Minibinder substitutions against the bacterial protein Mll3428

Target sequence (Mll3428, possibly a single domain): MTRDEFNAFCASLPATNHVVQWGNADVWKVGPKVFALCGWSDGADAFTFKVSDIAWEILPDMPGLRPAPYLASRGMKWIQHYKLPGLSDAELEAHIRASYDMVAAKLTKKMRLELGI

Starting minibinder, 69 residues: HMSFEEKLEEAAFALLDVMMNFINKHAKSPEQYAELKKEFTKTYEQALDIAEKELKAEAEAAGESTTSQ

Backbone model:
């Protein structure tokens, strides 16, 4: 998956917005909350996303995946695909969508109504 | 409005924003980038420990459940 493909996929999800921050990372939000970003790795596009408790117990052990820098302690459960083999494009999209769903579900009913979700 | 977990994540994102933007703007070599990143990572972890402790105390005073795992 390329950075452009990542950005196009995130843009296709409902009520998303995008900023470039954190050292030229493409950071994607639903409302005010981050659900995915591309960046934070030398020489390759790395993809960071939030995961469930179950996925947190499995994904860090897979080749090309790791606990996300800075976002993988104190109850924060974020995974980074930082090198090959990592995840396929389809698997990356599925995990990014799952991250989106988890983050969007934590928004208030009022905010979801305002965003149309 | 925000839960303990949400507040902690927001604190982490705020700290990262300041730290990473400073390092990327001011590091003048790969060696200086690595040195600054090492120093700010230590400060980040210390600041986040303090934030976690304070947010847990606030949540407990408010009768909220605090789950950091």
């Amino acid at each position: 998956m390329t950075r452009d493909e990542f950005n196009a996929f995130c843009a296709s999800l409902p009520a998303t917005n995008h900023v470039v921050q954190w050292g030229n990372a493409d950071v994607w939000k639903v409302g005010p909350k981050v659900f995915a970003l591309c960046g934070w790795s030398d020489g390759a596009d790395a993809f960071t996303f939030k995961v469930s408790d179950i996925a947190w117990e499995i994904l860090p052990d897979m080749p090309g995946l790791r606990p996300a820098p800075y976002l993988a302690s104190r109850g924060m459960k974020w995974i980074q695909h930082y090198k090959l083999p990592g995840l396929s494009d389809a698997e990356l999209e599925a995990h990014i969508r799952a991250s989106y769903d988890m983050v969007a579900a934590k928004l208030t009913k009022k905010m979801r109504l305002e965003l149309g979700i | 409005h925000m839960s303990f977990e949400e507040k902690l994540e927001e604190a982490a994102f705020a700290l990262l924003d300041v730290m990473m933007n400073f390092i990327n703007k001011h590091a003048k070599s790969p060696e200086q980038y690595a040195e600054l990143k090492k120093e700010f990572t230590k400060t980040y972890e210390q600041a986040l420990d303090i934030a976690e402790k304070e947010l847990k105390a606030e949540a407990e005073a408010a009768g909220e459940s605090t789950t950091s795992q």

The site on the target combined loop residues, including Trp22, Trp40, Tyr70, Leu71, Arg74 and Met76, with the strand residues Lys33, Val34, Lys50 and Trp78. The binder's first helix lay across this surface, while its second ran past the target's Tyr70 and Arg74. All structures here were computed models, and the outcomes drawn from them were predictions, not measurements. Each mutant was made from the running best, initially the starting binder, and compared with it.

1. Changing methionine 2 to glutamate left predicted affinity about the same. This binder loop residue went from grazing the target's Lys33 to forming a salt bridge with it. Binder Glu10 already paired with that lysine, so a second acid may have had little to add.

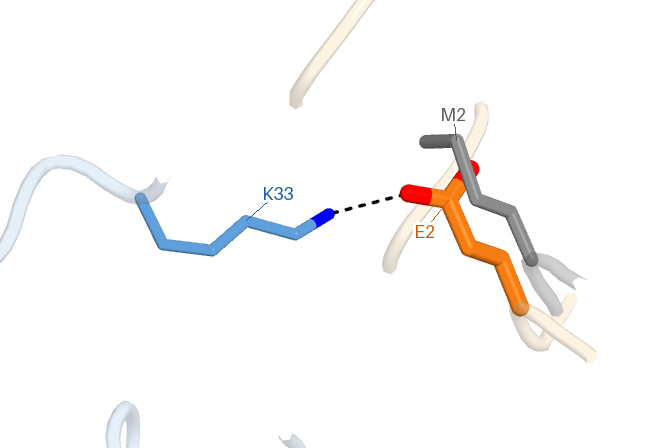
Methionine 2 to glutamate, with the old side chain in gray, the new one in orange and the target's Lys33 in blue. The close-ups each come from a single predicted structure, whose polar contacts are dashed; the description keeps to bonds found in a majority of the models.

2. With leucine 16 to glutamine, lysine 37 to aspartate and tyrosine 44 to valine, predicted affinity was far lower. Binder Leu16 had rested against target Trp40, Tyr70 and Leu71, and binder Tyr44 had both packed against Tyr70 and hydrogen-bonded to its backbone. The binder's Lys37 had hardly been involved. The mutant could not be placed reliably on the target; lost nonpolar packing was a plausible cause, though no substitution was isolated.

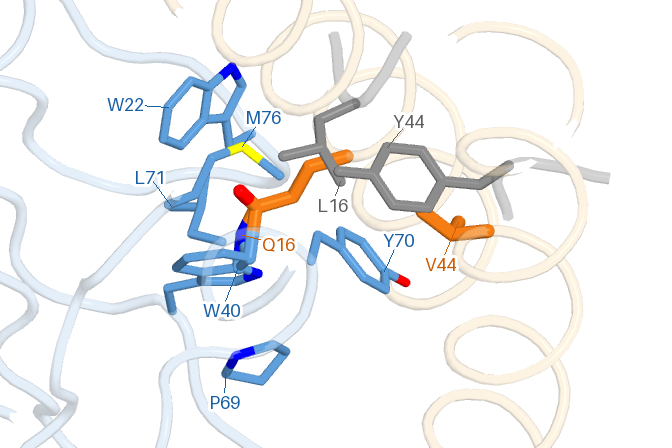
Leucine 16 to glutamine and tyrosine 44 to valine, with target Trp22, Trp40, Tyr70 and Leu71.

3. Aspartate 17 to serine made no appreciable difference to the modelled interface. From the first helix, the aspartate had hydrogen-bonded to target Gln21 and touched Trp22, whereas serine scarcely reached Gln21. Those contacts appeared to be dispensable.

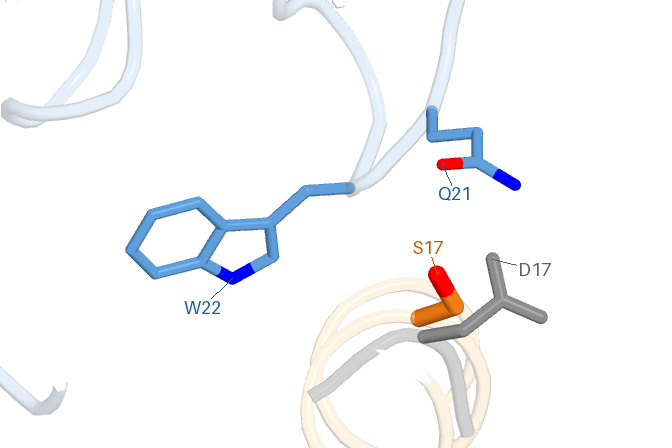
Aspartate 17 to serine beside target Gln21 and Trp22.

4. Predicted affinity held steady on changing glutamate 6 to alanine. The glutamate, early in the first helix, had only brushed target Lys33 and Lys106, and alanine kept a faint contact with Lys33. There was probably little interaction to lose.

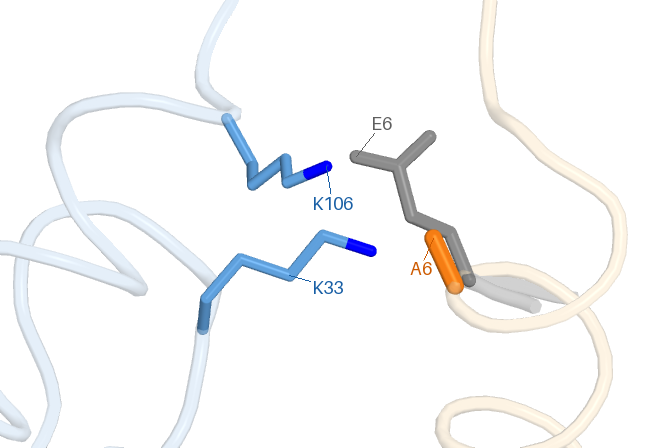
Glutamate 6 to alanine near target Lys33 and Lys106.

5. Tyrosine 44 to leucine, together with glutamine 69 to leucine, gave lower predicted affinity. On the second helix, binder Leu44 kept neither the packing nor the backbone hydrogen bond with target Tyr70. The binder's last residue lost only glancing contacts, and target Met76 exchanged binder Ala12 for Leu8 as a neighbour. Removing the tyrosine seemed the likelier cause, but it was not tested alone.

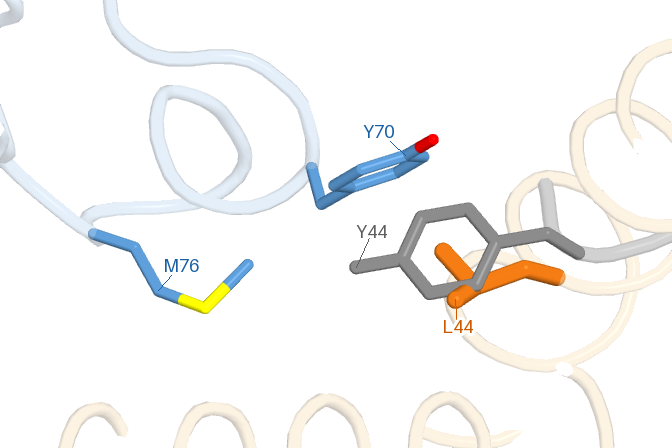
Tyrosine 44 to leucine with target Tyr70 and Met76.

6. The glutamate 6 to leucine mutant was about level with the running best in predicted affinity. Leucine lay against target Lys106, and binder Glu10 added packing against target Lys33. As with alanine, the result suggested a tolerant position at the rim.

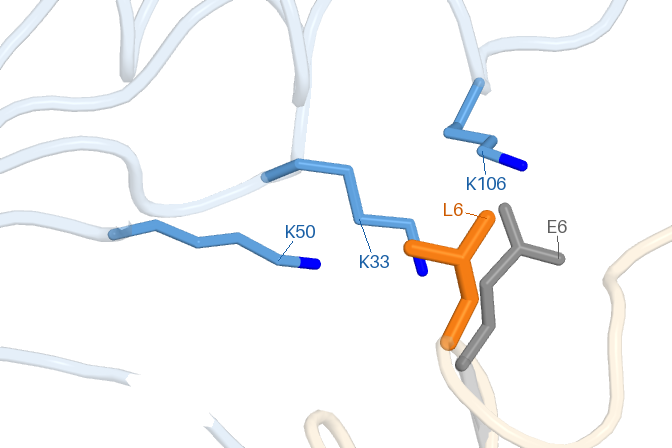
Glutamate 6 to leucine among target Lys33, Lys50 and Lys106.

7. Combining methionine 2 to glutamine, methionine 20 to serine and leucine 48 to tyrosine made the modelled interface deteriorate sharply. Binder Met20 had contacted target Trp22, binder Leu48 had lain against target Arg74, and position 2 had been peripheral. No dependable binding arrangement emerged. Serine may have been too small, or tyrosine too bulky, but these effects could not be separated.

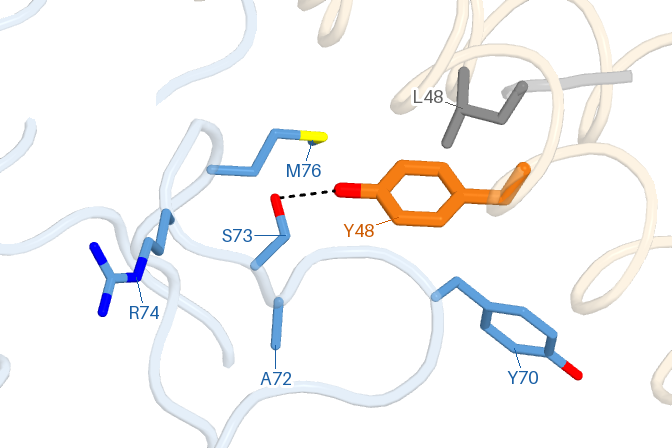
Leucine 48 to tyrosine with target Tyr70, Ser73, Arg74 and Met76.

8. Phenylalanine 13 to leucine, lysine 37 to arginine and leucine 48 to lysine together lowered predicted affinity greatly. Binder Phe13 had sat among target Trp22, Val34, Leu71 and Trp78, a hydrophobic pocket that leucine would probably fill less well. Lysine at position 48 would also bring a positive charge next to target Arg74. Both explanations were tentative, since the mutant's position on the target was uncertain.

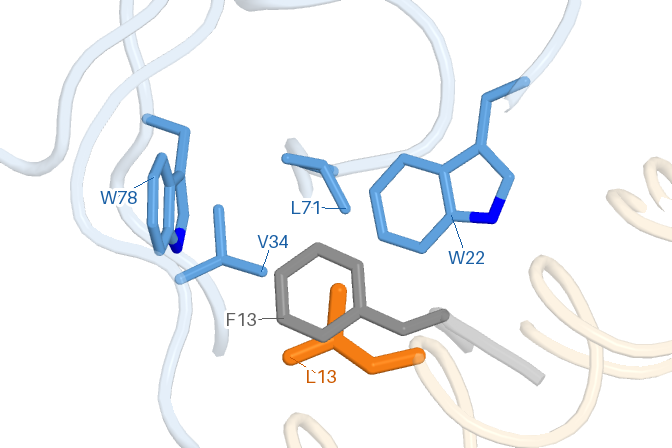
Phenylalanine 13 to leucine among target Trp22, Val34, Leu71 and Trp78.

9. A mutant carrying methionine 2 to aspartate, aspartate 17 to methionine and aspartate 49 to tryptophan showed essentially unchanged predicted affinity. Binder Asp2 and Lys37 gained salt bridges to target Lys33 and Asp42, respectively, and binder Met17 lay against target Gln21 and Trp22. The tryptophan packed against target Arg74, which lost its salt bridges to binder positions 45 and 49 and a backbone hydrogen bond. Gains and losses may have cancelled.

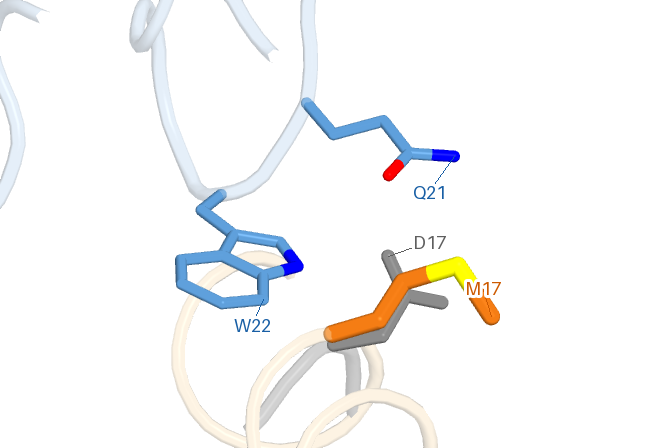
Aspartate 17 to methionine beside target Gln21 and Trp22.

10. Substituting aspartate 17 to lysine left predicted affinity much as it was. Lysine gave up the hydrogen bond to target Gln21 but rested against both Gln21 and Trp22. Tolerance of the reversal suggested that charge mattered little here.

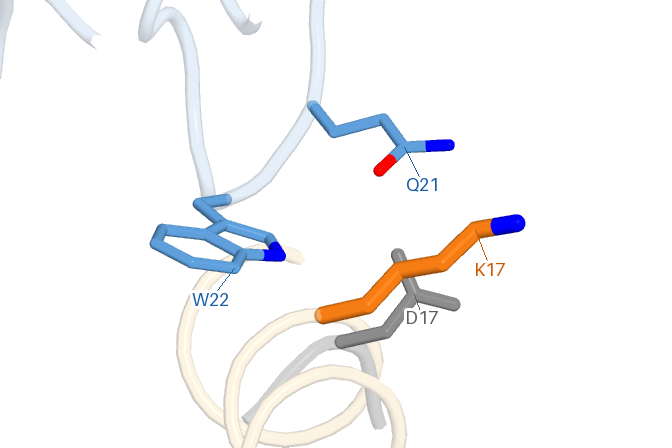
Aspartate 17 to lysine with target Gln21 and Trp22.

11. With methionine 20 to tyrosine, predicted affinity was much higher. Where methionine had reached only target Trp22, the ring on the first helix met Trp22, Gly23 and Tyr70, and the new residue also hydrogen-bonded to Tyr70. A broad ring with a polar tip appeared to suit these aromatic loops. Binder Thr41 lost its hold on target Tyr70, while binder Glu5, Leu8 and Asp17 gained interactions with target Lys50, Met76 and Trp22, respectively. This mutant became the running best.

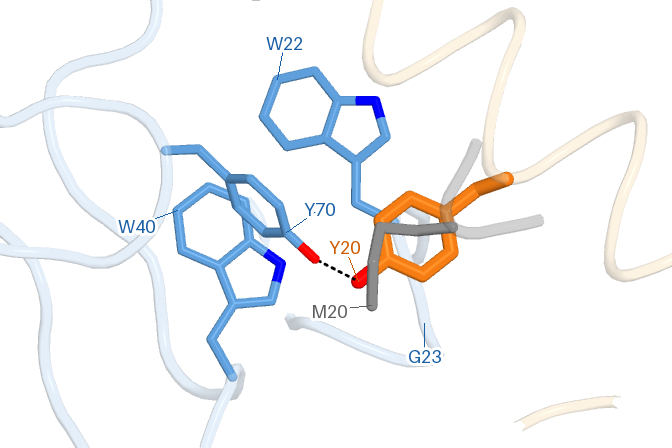
Methionine 20 to tyrosine among target Trp22, Gly23, Trp40 and Tyr70.

12. Glutamate 5 to methionine, paired with lysine 37 to glutamine, improved the modelled interface. Position 5 traded its salt bridge with target Lys50 for packing against Gly75 and Met76, a reasonable setting for a flexible nonpolar side chain. Binder Gln37 hydrogen-bonded to target Tyr70, which the lysine had only skimmed. Either substitution could have been responsible, and both were carried forward.

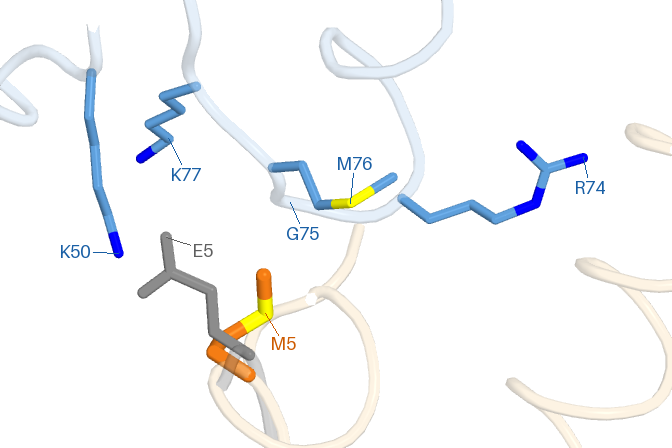
Glutamate 5 to methionine near target Lys50, Gly75 and Met76.

13. After alanine 12 to valine and phenylalanine 13 to leucine, predicted affinity fell steeply. Valine added target Tyr70 and Leu71 to alanine's contact with Met76. Leucine, however, retained only target Trp22, losing Val34, Leu71 and Trp78. An underfilled pocket was the likely problem, although crowding by valine could not be excluded. New hydrogen bonds to target Gln21 and Lys77 did not compensate.

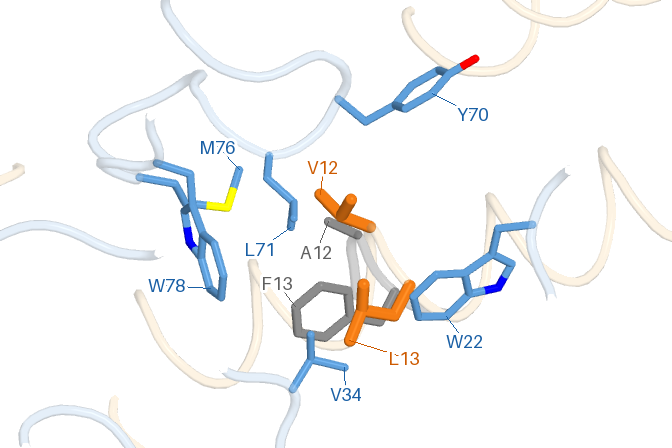
Alanine 12 to valine and phenylalanine 13 to leucine, with target Trp22, Val34, Leu71, Met76 and Trp78.

14. Phenylalanine 13 to isoleucine with leucine 16 to aspartate gave far lower predicted affinity. The original pair had covered target Trp22, Val34, Trp40, Tyr70, Leu71 and Trp78, and the mutant yielded no trustworthy complex. Removing a ring while forcing a charge against this nonpolar surface was presumably costly.

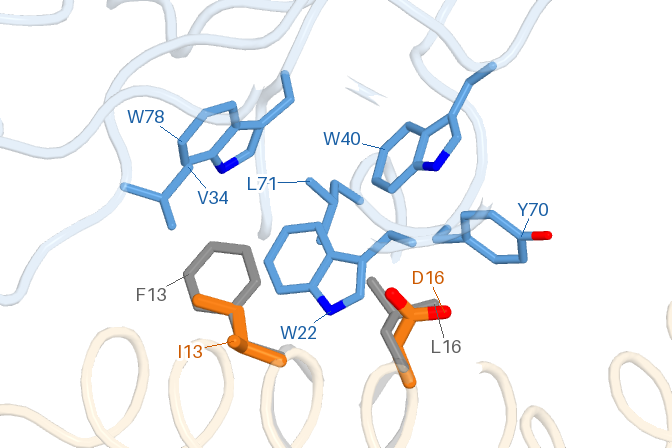
Phenylalanine 13 to isoleucine and leucine 16 to aspartate, overlaid on the earlier design's pose, with target Trp22, Trp40, Tyr70 and Trp78.

15. The combination of aspartate 17 to threonine, phenylalanine 40 to glycine and glutamate 52 to tyrosine raised predicted affinity. Threonine preserved the hydrogen bond to target Trp22, and binder position 40 had no consistent target contact before or after. Tyrosine kept the packing against target Arg74 but lost the salt bridge. These contacts did not explain the gain. All three substitutions entered the running best.

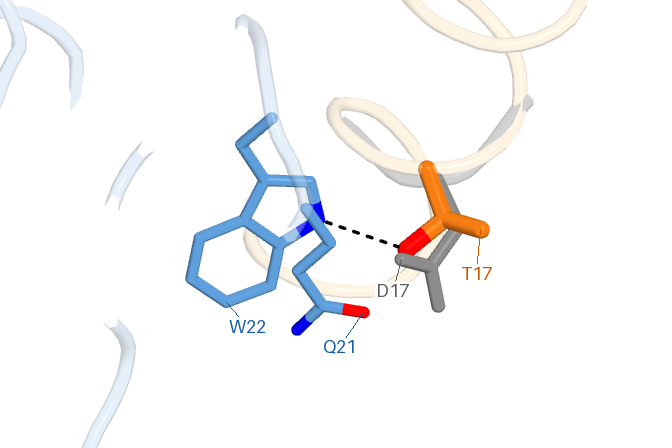
Aspartate 17 to threonine beside target Gln21 and Trp22.

16. On changing leucine 48 to glutamate and glutamine 69 to valine, the modelled interface deteriorated greatly. Binder Glu48 hydrogen-bonded to target Ser73 instead of packing against Arg74. Binder Glu45 also lost its bonds to that arginine, and binder Tyr20 its packing with target Tyr70, although binder Thr41 gained a hydrogen bond there. Position 69 stayed marginal, so the loss of nonpolar support for the arginine seemed the more probable cause.

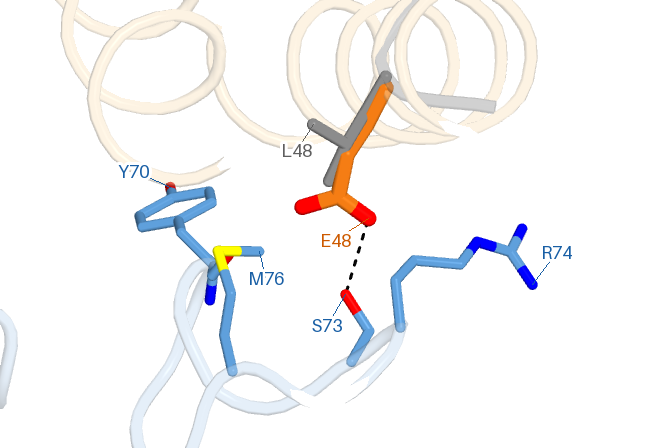
Leucine 48 to glutamate with target Tyr70, Ser73, Arg74 and Met76.

17. Glutamate 9 to phenylalanine, glutamate 10 to leucine and aspartate 49 to phenylalanine produced a large drop in predicted affinity. The acids had formed salt bridges with target Lys50, Lys33 and Arg74, respectively, and binder Glu9 had also hydrogen-bonded to target Trp78. The binder adopted a different pose, in which none of the replacements made a stable contact. The charge pairs may collectively have helped to orient the helices.

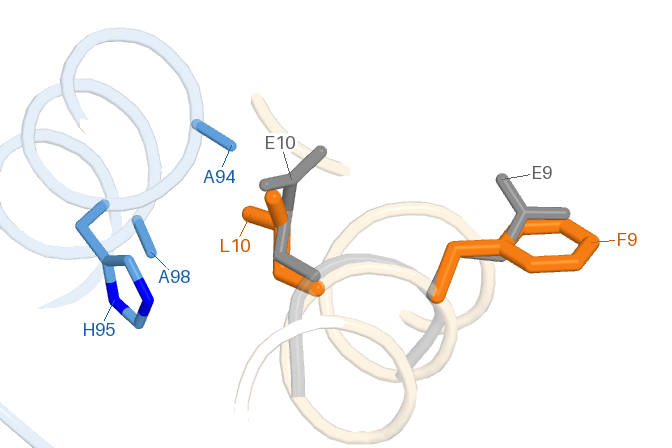
Glutamate 9 to phenylalanine and glutamate 10 to leucine, with the old binder overlaid on the new pose near target Ala94, His95 and Ala98.

18. For phenylalanine 13 to histidine plus tyrosine 20 to phenylalanine, predicted affinity was much lower. The smaller, more polar histidine kept target Trp22 and Val34 but lost Leu71 and Trp78. Binder Phe20 preserved the ring contacts without the hydrogen bond to target Tyr70, which instead bonded to binder Gln37 and Thr41. Poorer pocket filling, the missing hydroxyl or both could have accounted for the decline.

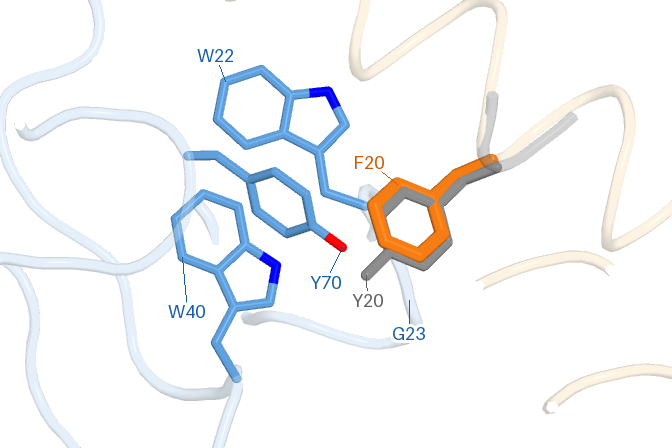
Tyrosine 20 to phenylalanine among target Trp22, Gly23, Trp40 and Tyr70.

19. Tyrosine 44 to methionine, glutamate 45 to aspartate and tyrosine 52 to glutamate caused the modelled interface to deteriorate severely. Methionine still touched target Tyr70 but lacked the hydrogen bond to its backbone. The shorter aspartate kept a backbone hydrogen bond with target Arg74 but lost the salt bridge, and binder Leu8 parted from target Met76. A restored salt bridge from binder Glu52 to the arginine and a hydrogen bond from binder Gln37 to target Tyr70 apparently could not offset these changes.

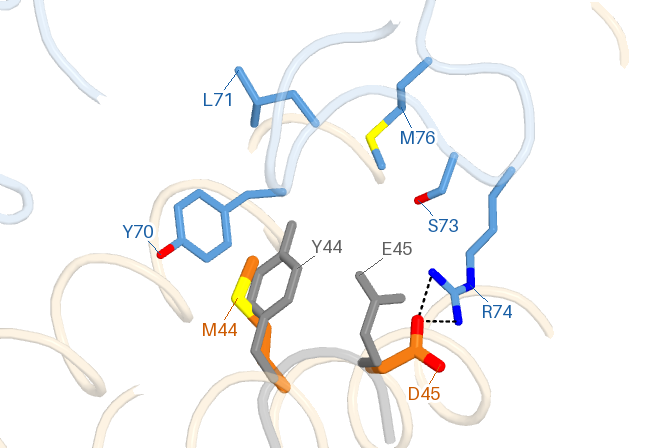
Tyrosine 44 to methionine and glutamate 45 to aspartate, with target Tyr70, Arg74 and Met76.

The best design overall was mutant 15, with far higher predicted affinity than the starting binder. It differed from the start in carrying Met5, Thr17, Tyr20, Gln37, Gly40 and Tyr52.

Final sequence: HMSFMEKLEEAAFALLTVMYNFINKHAKSPEQYAELQKEGTKTYEQALDIAYKELKAEAEAAGESTTSQ

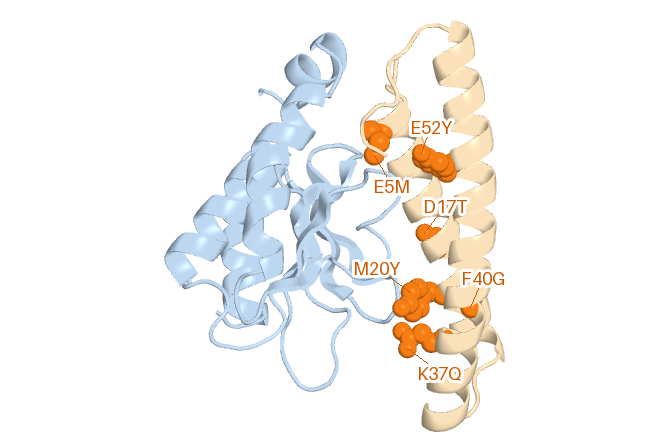
The whole final complex, with the target in pale blue, the binder in pale orange and side chains that differ from the start as orange spheres.

On the binder's first helix, the predictions favored a hydrophobic centre: Phe13 in the pocket formed by target Trp22, Val34, Leu71 and Trp78, nonpolar Leu16 beside it, and Tyr20 spanning target Trp22 and Tyr70 with a hydrogen bond to the latter. Tyrosine at 20 was the only gain traced to a single substitution. The favored designs also kept binder Glu9 and Glu10 opposite target Lys50 and Lys33. On the second helix, they kept binder Tyr44 bonded to the backbone of target Tyr70, and surrounded target Arg74 with the binder's nonpolar Leu48 and acidic Glu45 and Asp49.

Binder positions 2, 6 and 17 accepted varied side chains. The predictions disfavored smaller residues at 13, polar or charged residues at 16 and 48, loss of the tyrosines at 20 and 44, and wholesale replacement of the interface acids with hydrophobic residues, though all of these cautions came from mutants with several substitutions.